# Replacements in a minibinder against a Deinococcus CGNR zinc finger protein

The starting design was a 66-residue helical minibinder, modelled against a zinc finger CGNR domain-containing protein from Deinococcus. All structures and outcomes here were computed by structure prediction, and none has been tested in the laboratory.

Target sequence: MGFEGLTLLGGRLCLDFCNTAAYRATAQEQEFLKGGYADLLDWCIYAGTLSEPESTRLKGQAQDHPAQAQQTFRDALKRRATLYSLFHHLAQAEAIPPEFLQELNAAQQHAMSRRQLIRQPDGTFTWTWLPCTALSDVLDPIVASASELLVEGDLSRVRQCPGCGWLFYDSSRNRSRTWCDMQFCGNRAKARRHLAKIRTQTTPSANTGPGKA

Starting binder: GMSEEEKENELILKIMIEYTTLAELSGDKDLDKLIKMVKKEMDKHGLSEQKFKMVAFSVKMIIEEN

Co-folded model of the target and the binder:
Amino acid sequence: MGFEGLTLLGGRLCLDFCNTAAYRATAQEQEFLKGGYADLLDWCIYAGTLSEPESTRLKGQAQDHPAQAQQTFRDALKRRATLYSLFHHLAQAEAIPPEFLQELNAAQQHAMSRRQLIRQPDGTFTWTWLPCTALSDVLDPIVASASELLVEGDLSRVRQCPGCGWLFYDSSRNRSRTWCDMQFCGNRAKARRHLAKIRTQTTPSANTGPGKA
Amino acid sequence: GMSEEEKENELILKIMIEYTTLAELSGDKDLDKLIKMVKKEMDKHGLSEQKFKMVAFSVKMIIEEN
């Protein structure tokens, strides 16, 4: 199993989650979470928010309760769509419809109930997550990431890649990052322009300007 | 260093242009054949399997878009 064609370039966990439905508005638009709840868990491992032992336990729970697992997965995709729409509006400097915030508030209340303060060995305090018990608990770090971005982030840095539609946080010093990844989306745009030029040169010319000798 | 990343970026661009141009000028749109040629070229330069998959995906997108 793999997430070929999917990279964690969003700069925030919530944006990376949105990008699991990828290449929107292209002929290659696709769903990367094809295998249902199990693929959601595998993505959470890939993203660094779920351990292998916890994933194994949740997969067993999902096998024992397949209708609940299926519903949880549909709810996760709905959450992804809501988060995508919210950050898409922000990237366009548009007003956020109130219902997106209402949905996020309910989810973030649950996520906060699962946080636990701990003191680290170096004496500092941090948050940790109570162990997952419900199948949907794997979504809580994603919701927390979204809430943190909205409250503490510079929202003018939330961008959408013109090449693939991926959402990303532009952490560049001069706010100069145009593409989610120059190596692929930027280069793809350049290669497209080159191919379009070749196609124009190989198409019978008509109505060109007055003629230069 | 950044110069190594820039060199790799230029190489990937060159490969994307070369093989999409080849497909266009030859009229041969057999994607499997084309992607095998891309794989061989990227292997010559020691580029990773993950980068090959992303480049292959990009070449397919360009060719299929008309």

Binder helix 1 lay along the target's helical stretch from Q183 to R199. Helix 3 met F184, R188 and R192 in the same stretch and reached target loops carrying E4, G5, Y23, T26 and Q28. Each variant was compared with the baseline, the best design up to that point. Replacements always refer to the binder.

## E24Q

In helix 1, E24 rested against target L195 and formed a salt bridge with R199. With glutamine there, predicted binding was much weaker, and the binder could not be placed reliably. Glutamine is similar in size but neutral, suggesting that the negative charge mattered. The starting design remained the baseline.

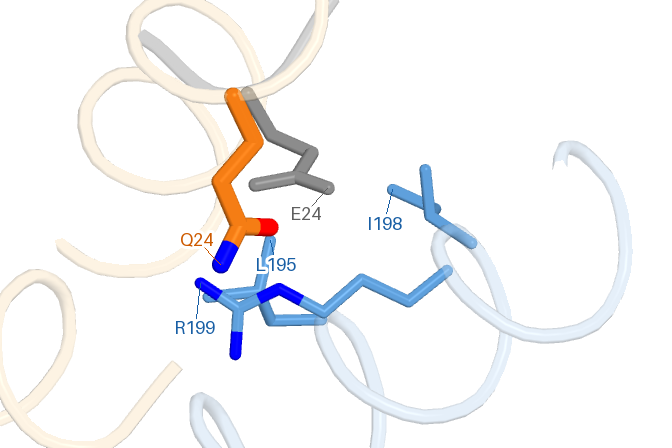
E24Q overlaid on the baseline pose near target L195, I198 and R199, with the old side chain gray, the new one orange and target residues blue. Each close-up shows one of several predicted models, with close polar atoms joined by dashes; a bond that most other predictions lack is treated as absent in the text.

## L13I and E65K

L13 in helix 1 touched target N187 and K190, while E65 in helix 3 paired with R192. The double replacement weakened predicted binding and was dropped. Its pose was uncertain. Lysine could be repelled by R192, and β-branched isoleucine suits a helix less well than leucine, so either might have contributed.

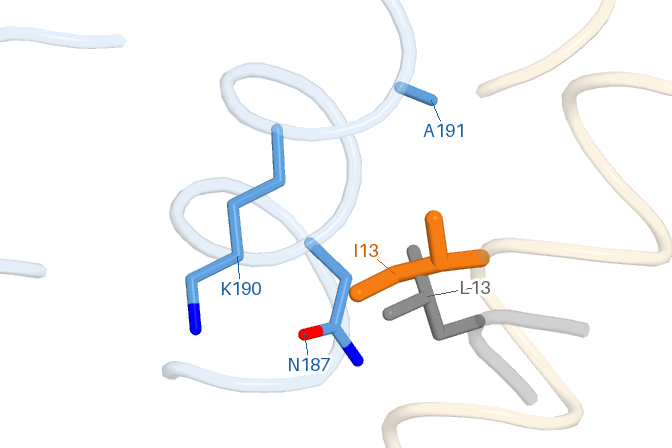
L13I beside target N187, K190 and A191.

## I17F and L25F

On helix 1, I17 contacted target A191 and H194, and L25 contacted I198. Predicted binding fell with phenylalanine at both positions, so neither was kept. The rings reached the same partners, but binder S58 lost its hydrogen bond to R188. The added bulk may have shifted the binder.

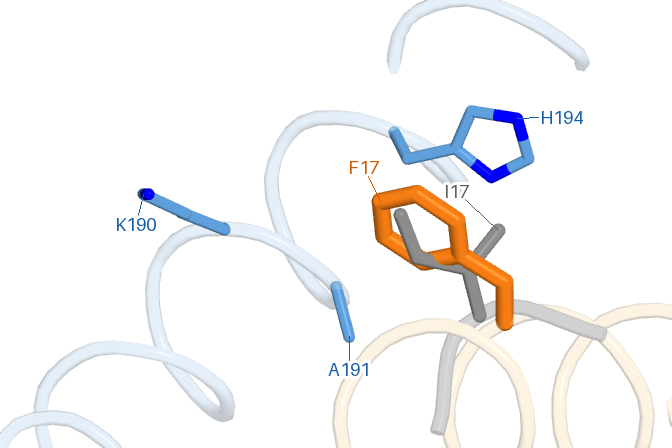
I17F with target K190, A191 and H194.

## M61I and I62V

In helix 3, M61 spanned target T26, Q28 and R188, and I62 lay against R188 and R192. This variant was predicted to bind more weakly and was set aside. I61 missed T26, V62 traded R192 for A191, and the S58 hydrogen bond disappeared, although binder N66 gained a backbone hydrogen bond to R199. Shorter side chains probably filled this space less well.

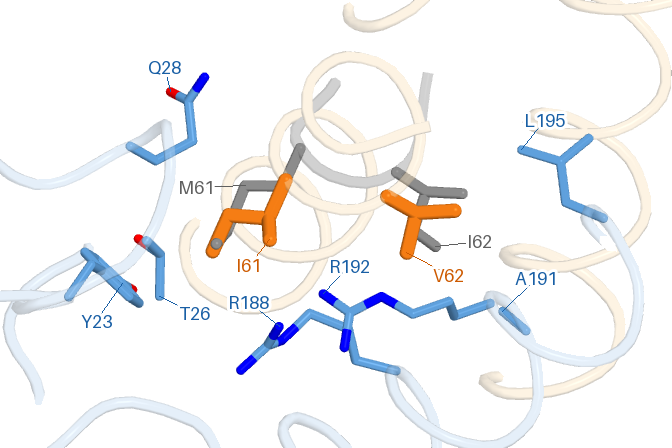
M61I and I62V among target Y23, T26, Q28, R188, A191, R192 and L195.

## K53R

K53 in helix 3 formed a salt bridge with target E4. Arginine left predicted binding about the same, and the baseline stood. R53 only grazed M1, E4 and G5, while binder K60 took up a salt bridge with E4. Binder F57 gained G5 and Q30, but both it and E64 let go of Q28. These exchanges may have balanced out.

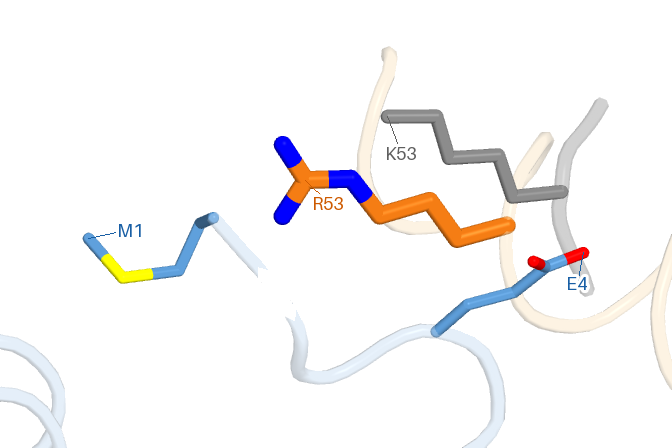
K53R near target M1 and E4.

## N9S

N9 in helix 1 touched target Q183 and made hydrogen bonds to N187, including through the backbone. Predicted binding hardly changed with serine, which was not adopted here. S9 gave up Q183 but preserved the bonding to N187, so a small polar residue seemed sufficient. Elsewhere, binder Q50 gained a hydrogen bond to Y46 and E64 lost its bond to Q28.

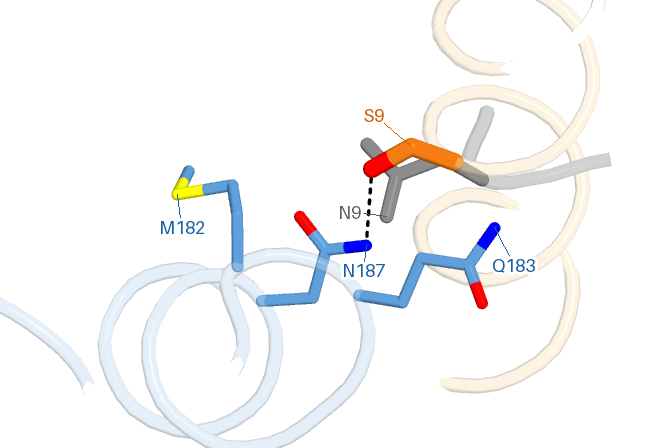
N9S alongside target M182, Q183 and N187.

## N9R and E64L

This variant replaced N9, next to target Q183 and N187, and E64, which hydrogen-bonded to Q28 from helix 3. There was no appreciable change in predicted binding, or any change of baseline. R9 retained Q183 and the backbone bond to N187, while L64 found no lasting partner. Neither original side chain appeared essential.

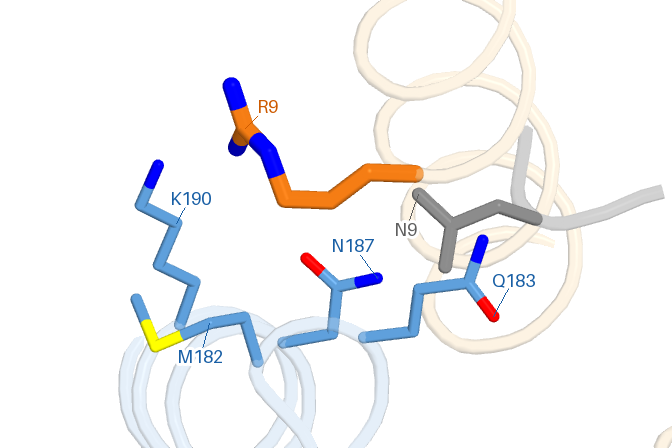
N9R with target M182, Q183, N187 and K190.

## E24T and F57L

E24 held the salt bridge to target R199, and F57 in helix 3 sat against Y23 and Q28. Much weaker predicted binding ruled this pair out, and no dependable pose emerged. Losing the charge at 24 could have been enough, as E24Q suggested, leaving the cost of removing the ring unknown.

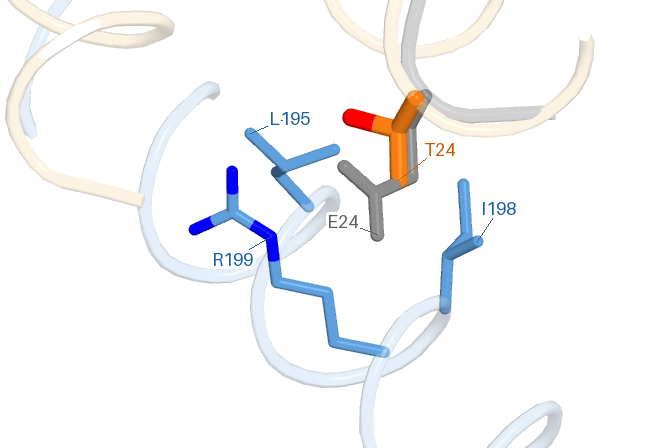
E24T overlaid on the baseline pose near target L195, I198 and R199.

## L13H

Here L13, lying against target N187 and K190, was replaced on its own. Histidine gave weaker predicted binding and was discarded. It touched only K190, and the hydrogen bonds from binder S58 and E64 were lost. Leucine's nonpolar shape probably fitted this surface better than a flat, polar ring.

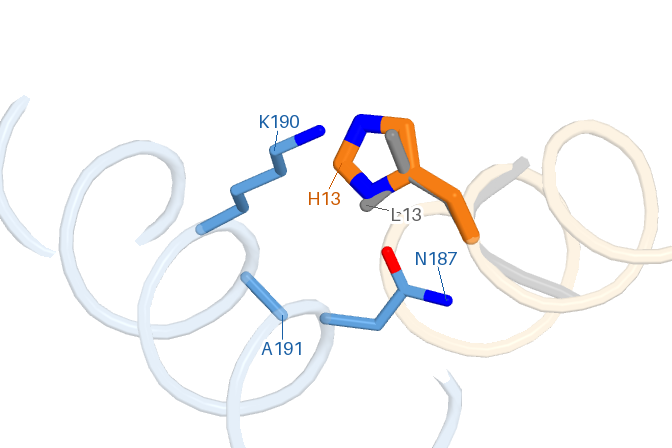
L13H beside target N187, K190 and A191.

## M16A and E64R

M16 in helix 1 contacted target F184 and N187, and E64 bonded to Q28. Predicted binding weakened, the placement became unreliable, and the pair was not retained. Alanine may have left a gap beside F184, while arginine added positive charge to a helix already facing target arginines. Their effects could not be separated.

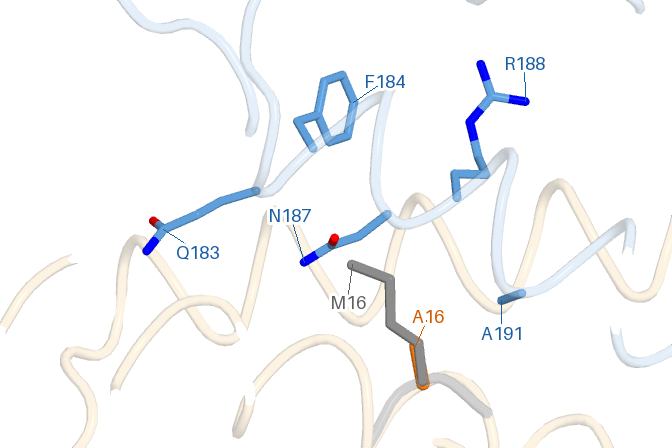
M16A amid target Q183, F184, N187, R188 and A191.

## T21F and M61T

T21 in helix 1 touched target I198, and M61 lay across T26, Q28 and R188. Together the replacements made predicted binding weaker, so the baseline held. Without a trustworthy pose, the cause was unclear. The ring may have crowded I198, or threonine, like isoleucine earlier, may have lacked methionine's reach.

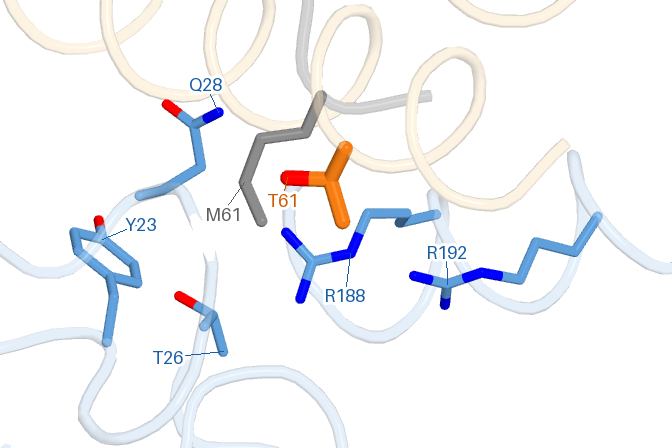
M61T with target Y23, T26, Q28, R188 and R192.

## S58Q

S58 in helix 3 touched target R188 and hydrogen-bonded to it. Glutamine made predicted binding much stronger, and this variant became the baseline. Q58 kept the hydrogen bond and also reached F184. Binder M54 gained contacts with L6 and W166, and Q50 bonded to T7. The longer side chain probably filled space that serine left empty while still offering R188 a polar partner.

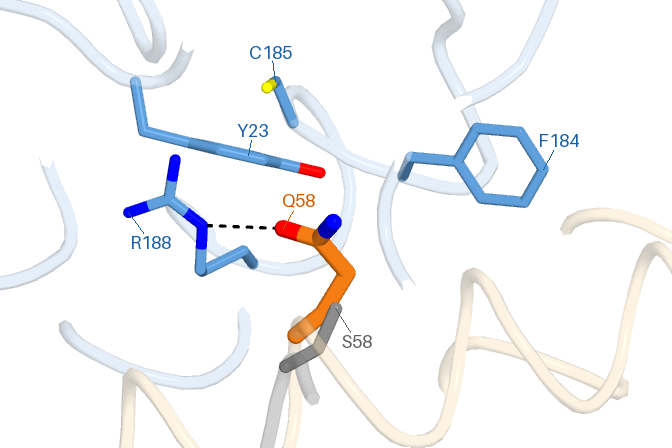
S58Q among target Y23, F184, C185 and R188.

## E8N and N9S

Near the start of helix 1, E8 hydrogen-bonded to target Q183, and N9 contacted Q183 and N187. The pair was predicted to bind more strongly and joined S58Q in the baseline. N8 merely brushed Q183, and S9 maintained the bonds to N187. New contacts appeared on helix 3, between binder F57 and target E4, K60 and Q28, and E64 and A27. Smaller residues may have let the binder settle differently. N9S alone had been neutral on the earlier baseline, but E8N was never tried alone, so the gain could not be assigned.

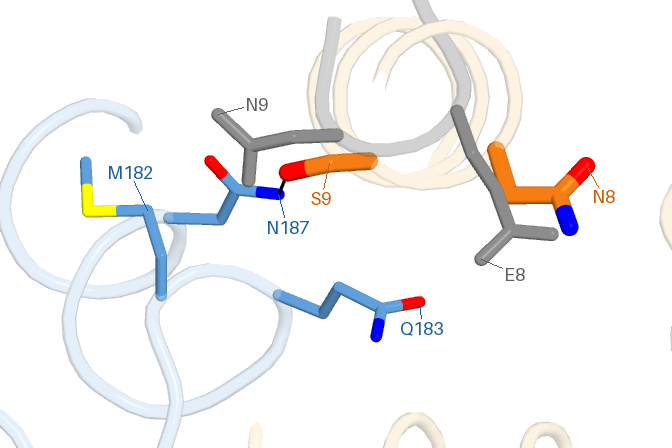
E8N and N9S near target M182, Q183 and N187.

## F57W

In this baseline, F57 nestled among target E4, G5, Y23, Q28, Q30 and F32. Predicted binding was weaker with tryptophan, so phenylalanine stayed. W57 kept those neighbours except Q28, and binder E64 lost A27. The larger ring may have pushed helix 3 away from that loop.

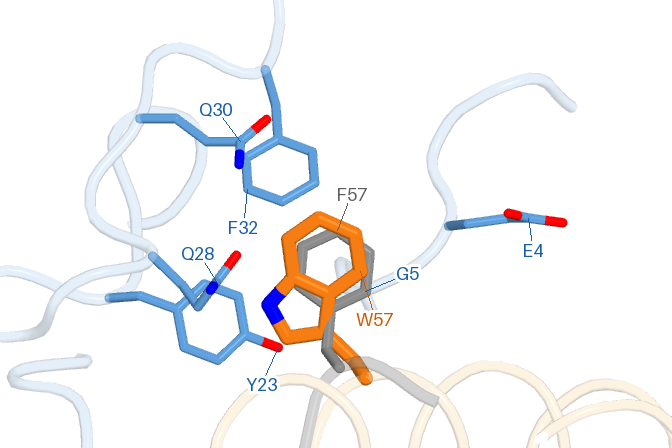
F57W surrounded by target E4, G5, Y23, Q28, Q30 and F32.

## I12L and E65F

I12 in helix 1 rested on target Q183. E65 now touched T26, hydrogen-bonded to the A27 backbone and formed salt bridges with R188 and R192. The variant showed far weaker predicted binding and was abandoned. L12 still met Q183, but F65 made only a backbone hydrogen bond to R192. Binder M54 also lost T7 and W166, and V55 lost F184. Removing the acid was the likelier cause, consistent with the E65K variant, though neither isolated it.

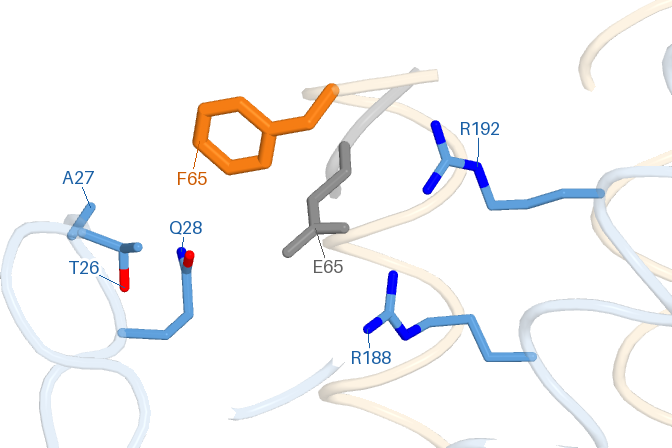
E65F with target T26, A27, Q28, R188 and R192.

## K53Q

K53 still touched target E4, but no longer through a salt bridge. Predicted binding grew stronger with glutamine, which was carried forward. Q53 also touched E4, while binder M54 lost L6 and F57 lost E4. These contacts did not explain the gain.

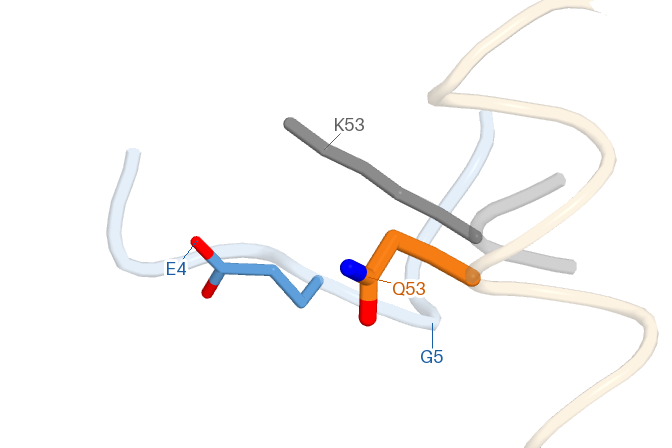
K53Q next to target E4 and G5.

## The final design

The best design combined E8N, N9S, K53Q and S58Q. Its predicted binding was much stronger than that of the start, and its interface was modelled with confidence.

Final binder: GMSEEEKNSELILKIMIEYTTLAELSGDKDLDKLIKMVKKEMDKHGLSEQKFQMVAFQVKMIIEEN

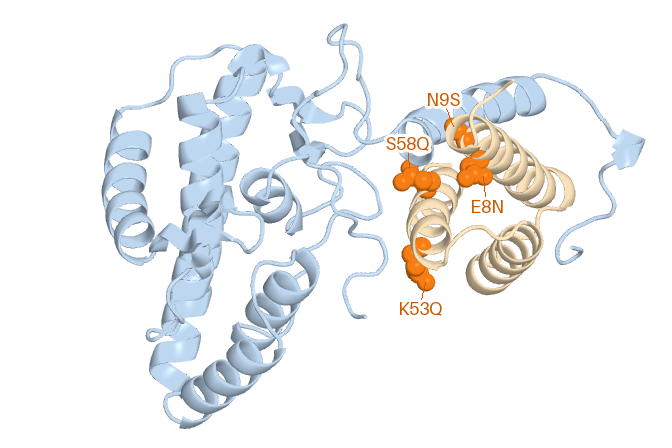
The final complex, with the target pale blue, the binder pale orange and the side chains that differ from the start as orange spheres.

## What the predictions favored

The predictions favored acidic binder residues facing the target's arginines, with E24 opposite R199 and E65 opposite R192. The evidence was firmer for E24, which was replaced alone. Between those sites, position 58 did best with glutamine, long enough to touch F184 while hydrogen-bonding to R188.

The models also preferred the original nonpolar side chains: L13 against target N187 and K190, F57 against Y23 and its neighbouring loops, and, on evidence from paired replacements only, M16, I17, L25, M61 and I62. Position 9 tolerated varied polar residues beside N187, and serine there with asparagine at 8 was favored. Position 53 needed no positive charge despite facing E4.

The changes to avoid, by these predictions, were removing the acid at 24 or 65, adding larger rings at 17, 21, 25 or 57, placing histidine at 13, and shortening the side chains at 16, 61 or 62, bearing in mind that many were tried only in pairs.